# A nanobody on the helix and loops of an RPN8/RPN11 protein

The surface covered by this nanobody consisted of one face of a helix, two neighbouring loops and a little of a strand, all rich in nonpolar side chains. It belonged to a Cohnella protein annotated as proteasome lid subunit RPN8/RPN11, with a Jab1/MPN metalloenzyme (JAMM) motif.

Target sequence: MRHSPEVQMTEQLLRALIEGCREAIPLEACGVLLGASDDAVLAVHDAVFIPNAAAAPEASFAFEPSAWIAAAFAAQKSRRLVVGFFHSHPASPPLPSDRDLRGWDGFGCHLIIGFRPSEAVRAYKANDDGTWEGLRLSLL

Starting nanobody: QVQLQESGGGLVQAGGSLRLSCAASGNTKILLVMGWYRQAPGKEREFVAAILRDGSAKYADSVKGRFTISRDNAKNTVYLQMNSLKPEDTAVYYCASLNPDYWGQGTQVTVSS

Modelled complex:
């Protein structure tokens, strides 16, 4: 019987991810997660920031297409797999908005980094019905 | 696992057109970035075009304005419309995913002068 994976990353990587997202404030940061996964564990080994090309980048995100394609090429060349995505909420908690729910096609996991009332990170997956489900995030 | 199958290659005179198709089957949800590559005799495989799920595309300079990549997500199919073909476009054309790495078997395109 299949169950949701646990998301794992090093504390060092999480701190780097949060700091990169902080540097983008007041804009949402976004990007891709590289790593490996199986039925039990989704391991995040690296995060690659993609420029946010949304029309209203303070409250939404969209990957700049050329940069996303370039990141996919770079991952292929280094034999690393995309396992998910991330974005930040500069002024709100790490909870998915209605726009977030519509914008993700459900591949892999999705991390949200929120900065209010304090910084926090939550991991999610998409259910078959389009809702998001929280995943356990373990620091190594 | 994913299987990619190309079709639509063939022989065409210079100035003509061809449309290649790439049908994907299996776990196609993991196919985030799809593209076309080509390999001419005696040369290394080179990038032709790539497309995202939302239809955003990137092209090699040598094909811009002549080739158009598109996808039908409902059919899990990627297309390459090749117009104004030149003899230097002669190659085996491969459909590929960029992450994870899956490749089709290739389809021959031959452009006669």
């Amino acid at each position: 019987m299949r169950h949701s994976p646990e998301v794992q990353m090093t504390e060092q990587l999480l701190r780097a991810l949060i700091e990169g997202c902080r540097e983008a404030i007041p804009l949402e940061a976004c990007g891709v997660l590289l790593g490996a996964s199986d039925d039990a564990v989704l391991a995040v080994h690296d995060a690659v920031f993609i420029p946010n090309a949304a029309a209203a980048p303070e409250a939404s995100f969209a990957f700049e297409p050329s940069a996303w394609i370039a990141a996919a090429f770079a991952a292929q060349k280094s034999r690393r797999l995309v396992v998910g995505f991330f974005h930040s909420h500069p002024a709100s908690p790490p909870l998915p908005s209605d726009r977030d729910l519509r914008g993700w096609d459900g591949f892999g996991c999705h991390l949200i980094i929120g900065f209010r009332p304090s910084e926090a990170v939550r991991a999610y997956k998409a259910n078959d019905d389009g809702t998001w489900e929280g995943l356990r995030l373990s620091l190594l | 696992q994913v299987q990619l199958q190309e079709s639509g290659g063939g022989l065409v005179q210079a100035g003509g057109s061809l449309r290649l198709s790439c049908a994907a089957s299996g776990n196609t949800k993991i196919l985030l970035v799809m593209g076309w590559y080509r390999q001419a005799p005696g040369k290394e495989r080179e990038f032709v075009a790539a497309i995202l799920r939302d239809g955003s595309a990137k092209y090699a300079d040598s094909v811009k304005g002549r080739f158009t990549i598109s996808r039908d997500n409902a059919k899990n199919t990627v297309y390459l419309q090749m117009n104004s073909l030149k003899p230097e476009d002669t190659a085996v054309y491969y459909c590929a995913s960029l992450n994870p790495d899956y490749w089709g078997q290739g389809t021959q395109v031959t452009v006669s002068s």

Every structure and change in binding described here was computed, and none was measured. Numbering runs sequentially along each chain, without an antibody scheme.

In the starting model, the target's helix presented Pro65, Trp68, Ile69, Ala72, Phe73 and Gln76. The binder's CDR2 covered the Pro65 end, while its framework residues Tyr37 and Phe47 met Phe73. CDR1 lay against target Trp68 and the loop residue Phe107, and CDR3 reached the target loop bearing Leu81 and Val82. Each design was made from, and compared with, the best one so far, called the baseline.

## CDR3 and CDR1 around the target's Trp68

The first mutation, N99P, replaced a CDR3 asparagine that hydrogen-bonded to the backbone of target Arg80 and Val82 and rested against Leu81 and Val82. In this variant, predicted recognition of the target was better, and it became the baseline. Pro99 lay against target Trp68, Val82 and Phe107. Among other shifts, binder Leu32 reached target Phe85 and binder Pro100 reached Phe107, while binder Arg53 lost its salt bridge to target Asp105. A compact nonpolar ring that also restrains the backbone was probably worth more than the polar bonds given up.

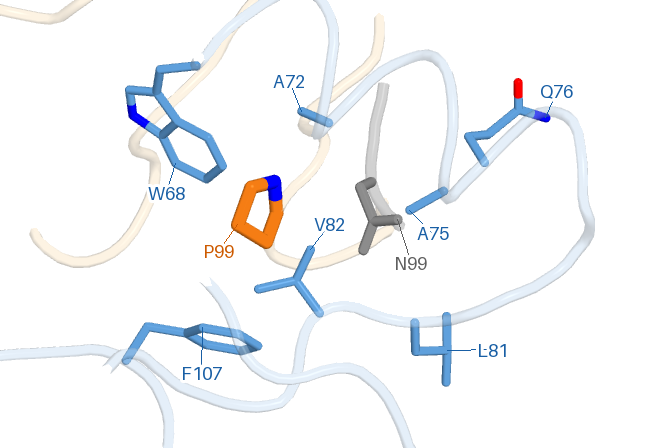
N99P near target Trp68, Val82 and Phe107, with the old side chain gray, the new one orange and target residues blue. Dashes in these pictures mark polar contacts in a single prediction; some don't hold up in repeat predictions, and the text doesn't count them.

V33I lengthened a CDR1 side chain that touched target Trp68 and Ala72. With it swapped in, the binder was predicted to bind much like the baseline, which was retained. Ile33 met target Trp68 and Ile69, apparently exchanging one nonpolar contact for another of similar value.

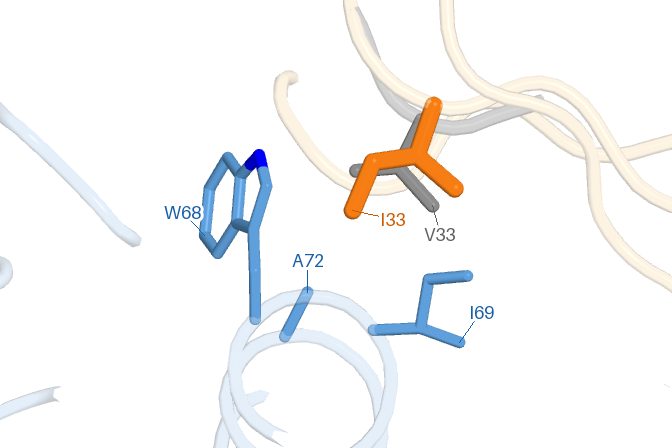
V33I beside target Trp68, Ile69 and Ala72.

L32D+L98I altered two binder leucines: Leu32, among target Trp68, Phe85 and Phe107, and Leu98, against target Gln76. Versus the baseline, this variant was predicted to be much the weaker binder. It could not be placed reliably on the target. Burying a carboxylate among aromatic rings is costly and offered a plausible cause, although the two mutations were not separated.

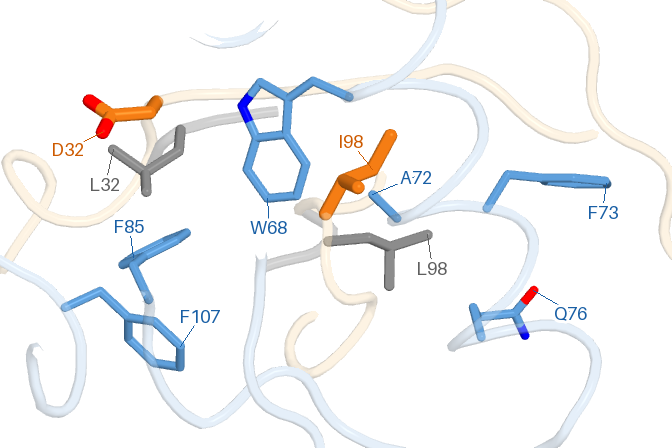
L32D+L98I laid onto the baseline pose, with target Trp68, Gln76, Phe85 and Phe107.

P99M put methionine where the binder's proline met target Trp68, Val82 and Phe107. Modelled recognition was far poorer, and no dependable binding geometry emerged. Since methionine is also nonpolar, the result suggested that proline's shape or rigidity mattered beyond its hydrophobicity.

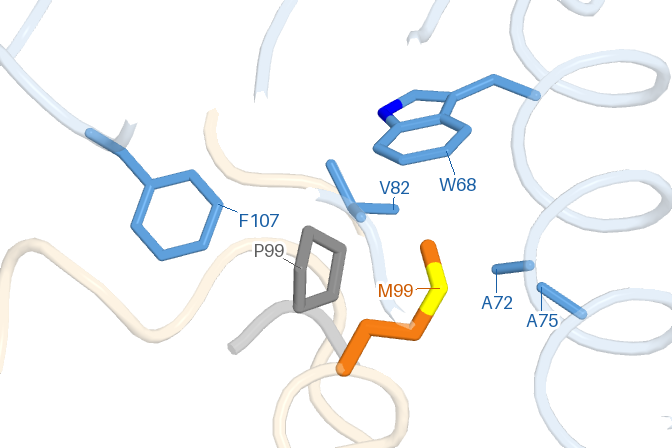
P99M near target Trp68, Val82 and Phe107.

V33T exchanged a methyl group for a hydroxyl on the binder valine facing target Trp68 and Ala72. The swap left a much weaker binder in the prediction, with its position on the target uncertain. Threonine is nearly the same shape as valine, and isoleucine had been tolerated, so polarity was the likely problem. A buried hydroxyl gives up water and needs another partner in return.

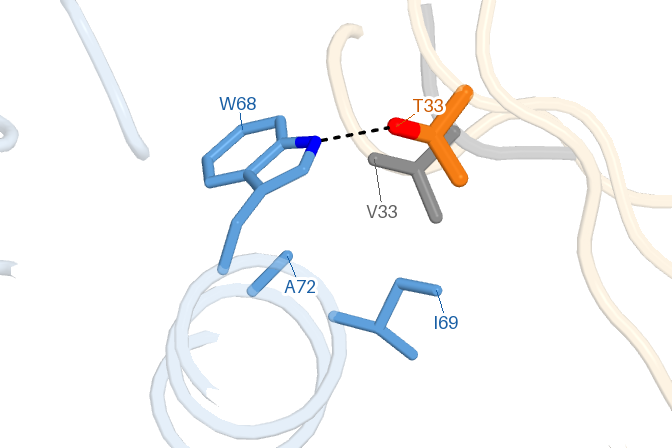
V33T beside target Trp68, Ile69 and Ala72.

L32Q+P100D changed binder Leu32, which touched target Trp68, Phe85 and Phe107, and binder Pro100, which also touched Phe107. Against the baseline, the variant was expected to be the weaker binder. Gln32 only grazed target Asp105, Asp100 stayed against Phe107, and binder Asp101 lost contact with target Leu81. Either the lost aromatic packing or the new charge beside a ring could have been responsible.

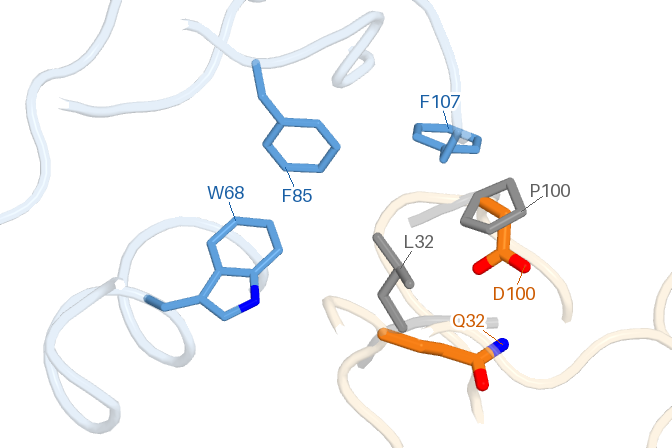
L32Q+P100D with target Trp68, Phe85 and Phe107.

## The target loop from Asp105 to Phe107

I30Y+D101N replaced binder Ile30, by then only brushing target Phe107, and binder Asp101, which lay against target Leu81. In this variant, computed recognition was better, and both mutations entered the baseline. Tyr30 spread across target Asp105, Gly106 and Phe107, while Asn101 kept the Leu81 contact. Glycine leaves its backbone accessible to a flat ring, which may have favored tyrosine, but removing the charge at position 101 could also have helped.

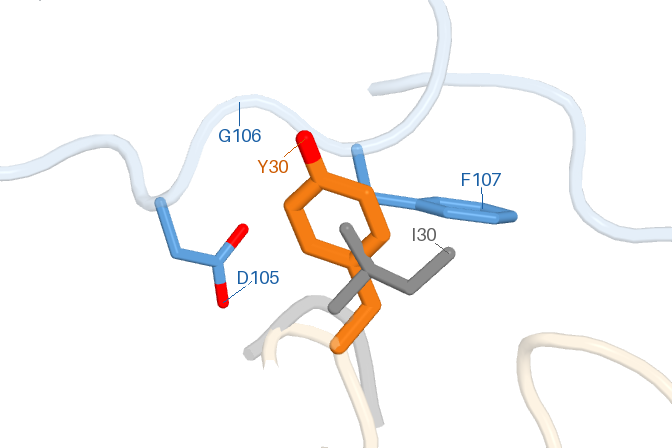
I30Y beside target Asp105, Gly106 and Phe107.

P100Y introduced an aromatic ring where the binder's proline leaned on target Phe107. With this substitution, the binder ended up far weaker in the model. Tyr100 still touched Phe107, but binder Tyr30, Leu32 and Pro99 lost their respective contacts with target Gly106, Phe85 and Phe107. The larger side chain seemed to hold its place at its neighbours' expense.

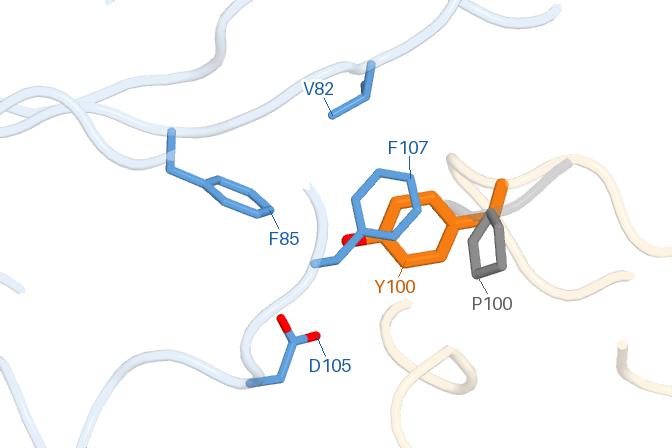
P100Y with target Val82, Phe85, Asp105 and Phe107.

## CDR2 and CDR3 along the helix

S56M enlarged a CDR2 serine that sat against target Pro65. Relative to the baseline, it was predicted to be a far weaker binder. Met56 kept that contact, and binder Pro99 gained one with target Phe85. Along the helix, binder Phe47 moved from target Phe73 to Ile69, which binder Ala50 now touched and binder Leu52 no longer did. The longer side chain may have disturbed the seating of the whole binding face.

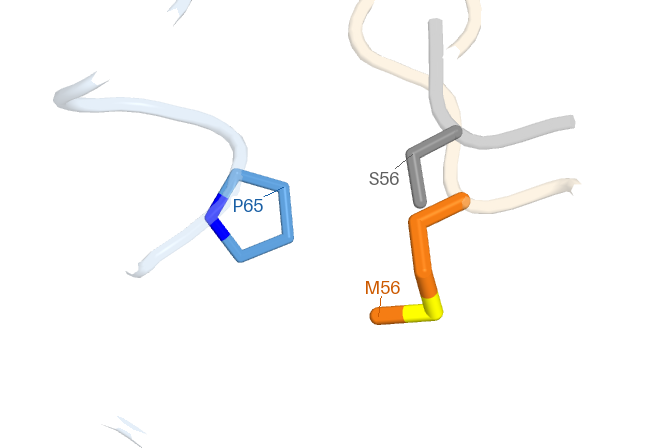
S56M beside target Pro65.

P99Y returned to the binder proline lodged among target Trp68, Val82 and Phe107. Predicted recognition was far poorer in this variant. Tyr99 kept those partners and added target Phe85, so the contacts did not explain the loss. As with methionine, extra bulk or a less restrained backbone was a reasonable inference.

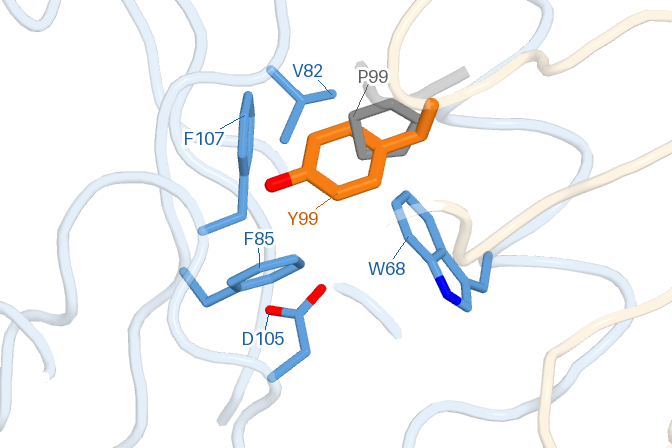
P99Y among target Trp68, Val82, Phe85 and Phe107.

A57G+P99R trimmed a CDR2 alanine that scarcely reached target Ile69 and put arginine in the proline's place by target Trp68, Val82 and Phe107. Together the swaps gave a much weaker predicted binder, with no trustworthy placement. A long, charged side chain probably suited this nonpolar site badly, though glycine may also have loosened CDR2.

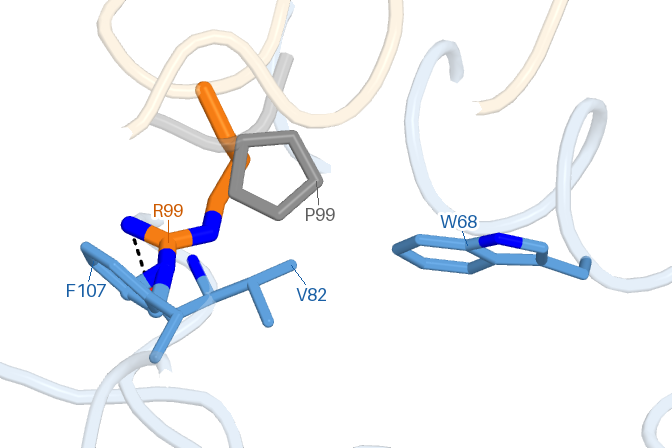
P99R near target Trp68, Val82 and Phe107.

L31I+A57T+L98Q changed binder Leu31, which had no steady partner, Ala57, at the fringe of target Ile69, and Leu98, then against target Phe73 and Gln76. Versus the baseline, the variant was computed to be the weaker binder. Ile31 and Thr57 remained peripheral, and Gln98 kept Gln76 but not Phe73. Binder Asn101 also reached Gln76, while binder Leu32 left target Asp105. Poorer cover of Phe73 was a possible cause, but no single mutation could be blamed.

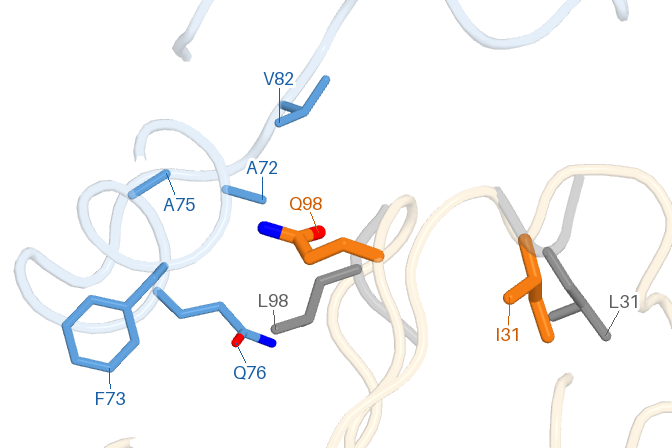
L98Q and L31I, with target Ala72, Phe73 and Gln76.

V33I+L98Q+P100V altered binder Val33, then touching target Trp68 and Phe73, binder Leu98, on Phe73 and Gln76, and binder Pro100, on Phe107. In this variant, modelled recognition was better, and all three mutations were carried forward. Ile33 met target Trp68 and Ile69, Gln98 lay against target Ala72 and hydrogen-bonded to its backbone, and Val100 retained Phe107. Binder Leu32 lost target Phe85, and binder Pro99 lost target Trp68.

V33I had been neutral alone, and L98Q had appeared in a losing combination without this hydrogen bond. The gain might therefore have come from Val100 or from the way the three fitted together.

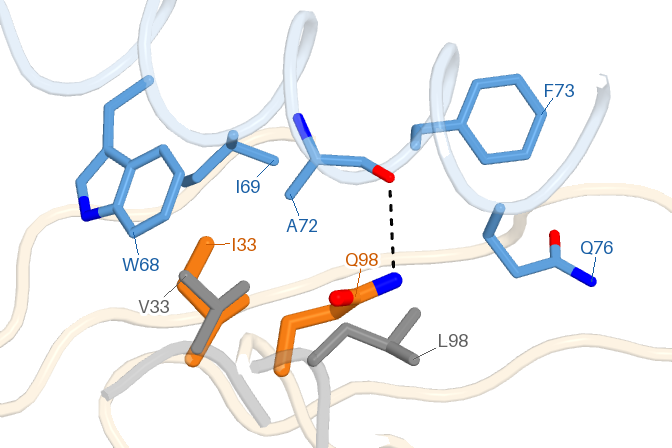
V33I and L98Q along target Trp68, Ile69, Ala72, Phe73 and Gln76.

L52K placed lysine where a CDR2 leucine spanned target Pro65, Trp68 and Ile69. Once it was swapped in, predicted binding was far weaker than for the new baseline, and the complex could not be modelled with confidence. Leucine had bridged nonpolar residues on successive helical turns, a patch that probably offered nothing to compensate a buried charge.

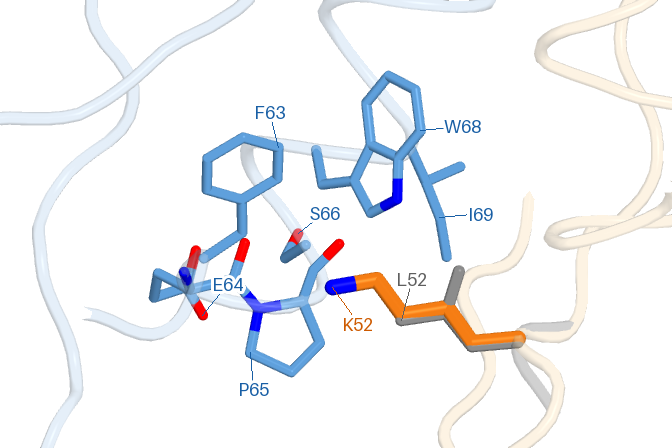
L52K laid onto the baseline pose, near target Pro65, Trp68 and Ile69.

## CDR1 and its neighbours across the interface

Y30R+P99N replaced binder Tyr30, on target Gly106 and Phe107, and restored asparagine in place of binder Pro99, on target Val82 and Phe107. Compared with the baseline, this was expected to be much the weaker binder. Arg30 touched only Phe107, and Asn99 recovered its contacts with target Leu81 and Val82, including the hydrogen bond to the Val82 backbone. Binder Leu32 gained target Phe85 and Phe107, but binder Gln98 and Val100 lost their packing against Ala72 and Phe107, respectively. The result fitted the earlier preference for proline, although arginine's share was unknown.

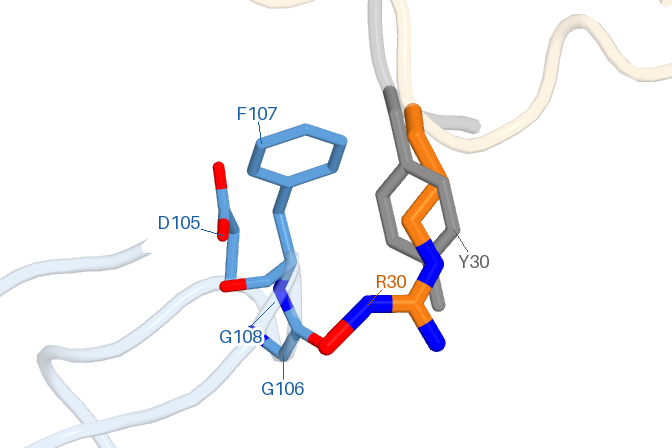
Y30R beside target Asp105, Gly106, Phe107 and Gly108.

Y30I+Q98P removed the same tyrosine from target Gly106 and Phe107, along with the binder glutamine bonded to target Ala72. Recognition was predicted to be far poorer. Ile30 made only glancing contact with Phe107, Pro98 touched target Gln76, and binder Pro99 lost Phe107. Reduced loop coverage, the missing hydrogen bond and the constraint of consecutive prolines were all plausible contributors.

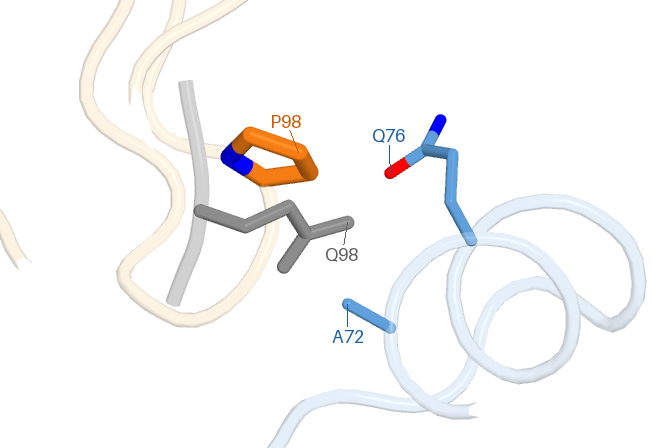
Q98P with target Ala72 and Gln76.

K29D+L32M+L52A changed binder Lys29, which skimmed target Asp105, binder Leu32, which rested against it, and binder Leu52, on target Pro65, Trp68 and Ile69. With these swaps the binder came out far weaker in the prediction and had no reliable orientation. Alanine probably left the helix patch underfilled, and Asp29 may have repelled target Asp105, but neither effect was isolated.

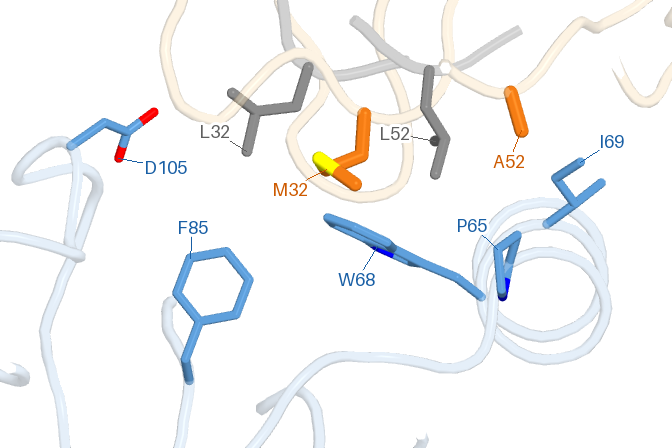
L52A and L32M laid onto the baseline pose, with target Pro65, Trp68, Ile69, Phe85 and Asp105.

L32F put an aromatic ring in place of the CDR1 leucine resting against target Asp105. Versus the baseline, it was predicted to be the weaker binder. Phe32 kept Asp105 and added target Phe85 and Phe107, so the contacts alone gave no explanation. The rigid ring may have fitted the space less comfortably than leucine.

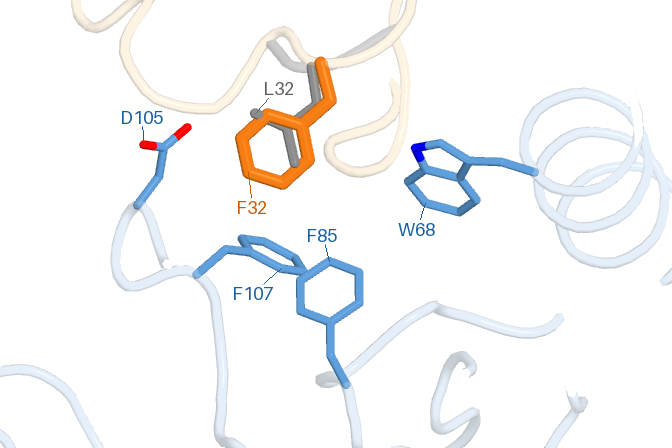
L32F among target Trp68, Phe85, Asp105 and Phe107.

## The interface as a whole

The best design was I30Y+V33I+L98Q+N99P+P100V+D101N. It was predicted to bind far better than the starting nanobody, and its interface was modelled with confidence.

Final nanobody: QVQLQESGGGLVQAGGSLRLSCAASGNTKYLLIMGWYRQAPGKEREFVAAILRDGSAKYADSVKGRFTISRDNAKNTVYLQMNSLKPEDTAVYYCASQPVNYWGQGTQVTVSS

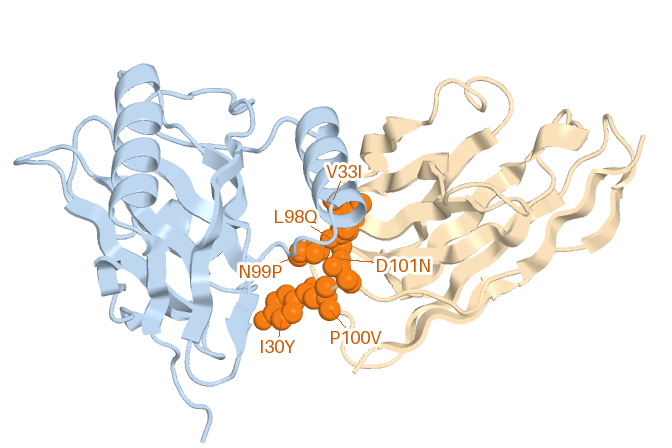
The final complex, with the target pale blue, the binder pale orange and side chains that differ from the start shown as orange spheres.

The predictions favored a largely nonpolar cover for the target's helix. Binder Leu52 spanned target Pro65, Trp68 and Ile69, valine or isoleucine at binder position 33 met Trp68, and the framework's Tyr37 and Phe47 covered target Phe73. At the edges, a small serine at binder position 56 was preferred to methionine, binder Lys58 hydrogen-bonded to target Ser66, and binder Trp103 lay against target Gln76.

Toward the target's loops, the clearest preference was for proline at binder position 99, against Val82 and Phe107. No design that replaced binder Leu32 matched its baseline. The binder's Tyr30 over target Gly106 and Phe107, its Gln98 bonded to the Ala72 backbone, a compact Val100 and a neutral Asn101 were also favored, though only as parts of combinations.

The changes to avoid, on these predictions, were polarity or charge at binder positions 33 and 52, and probably 32, and added bulk at 32, 56, 99 and 100. Several larger side chains touched more of the target yet lowered predicted binding, which suggested that this surface favored residues that fitted closely and left their neighbours in place.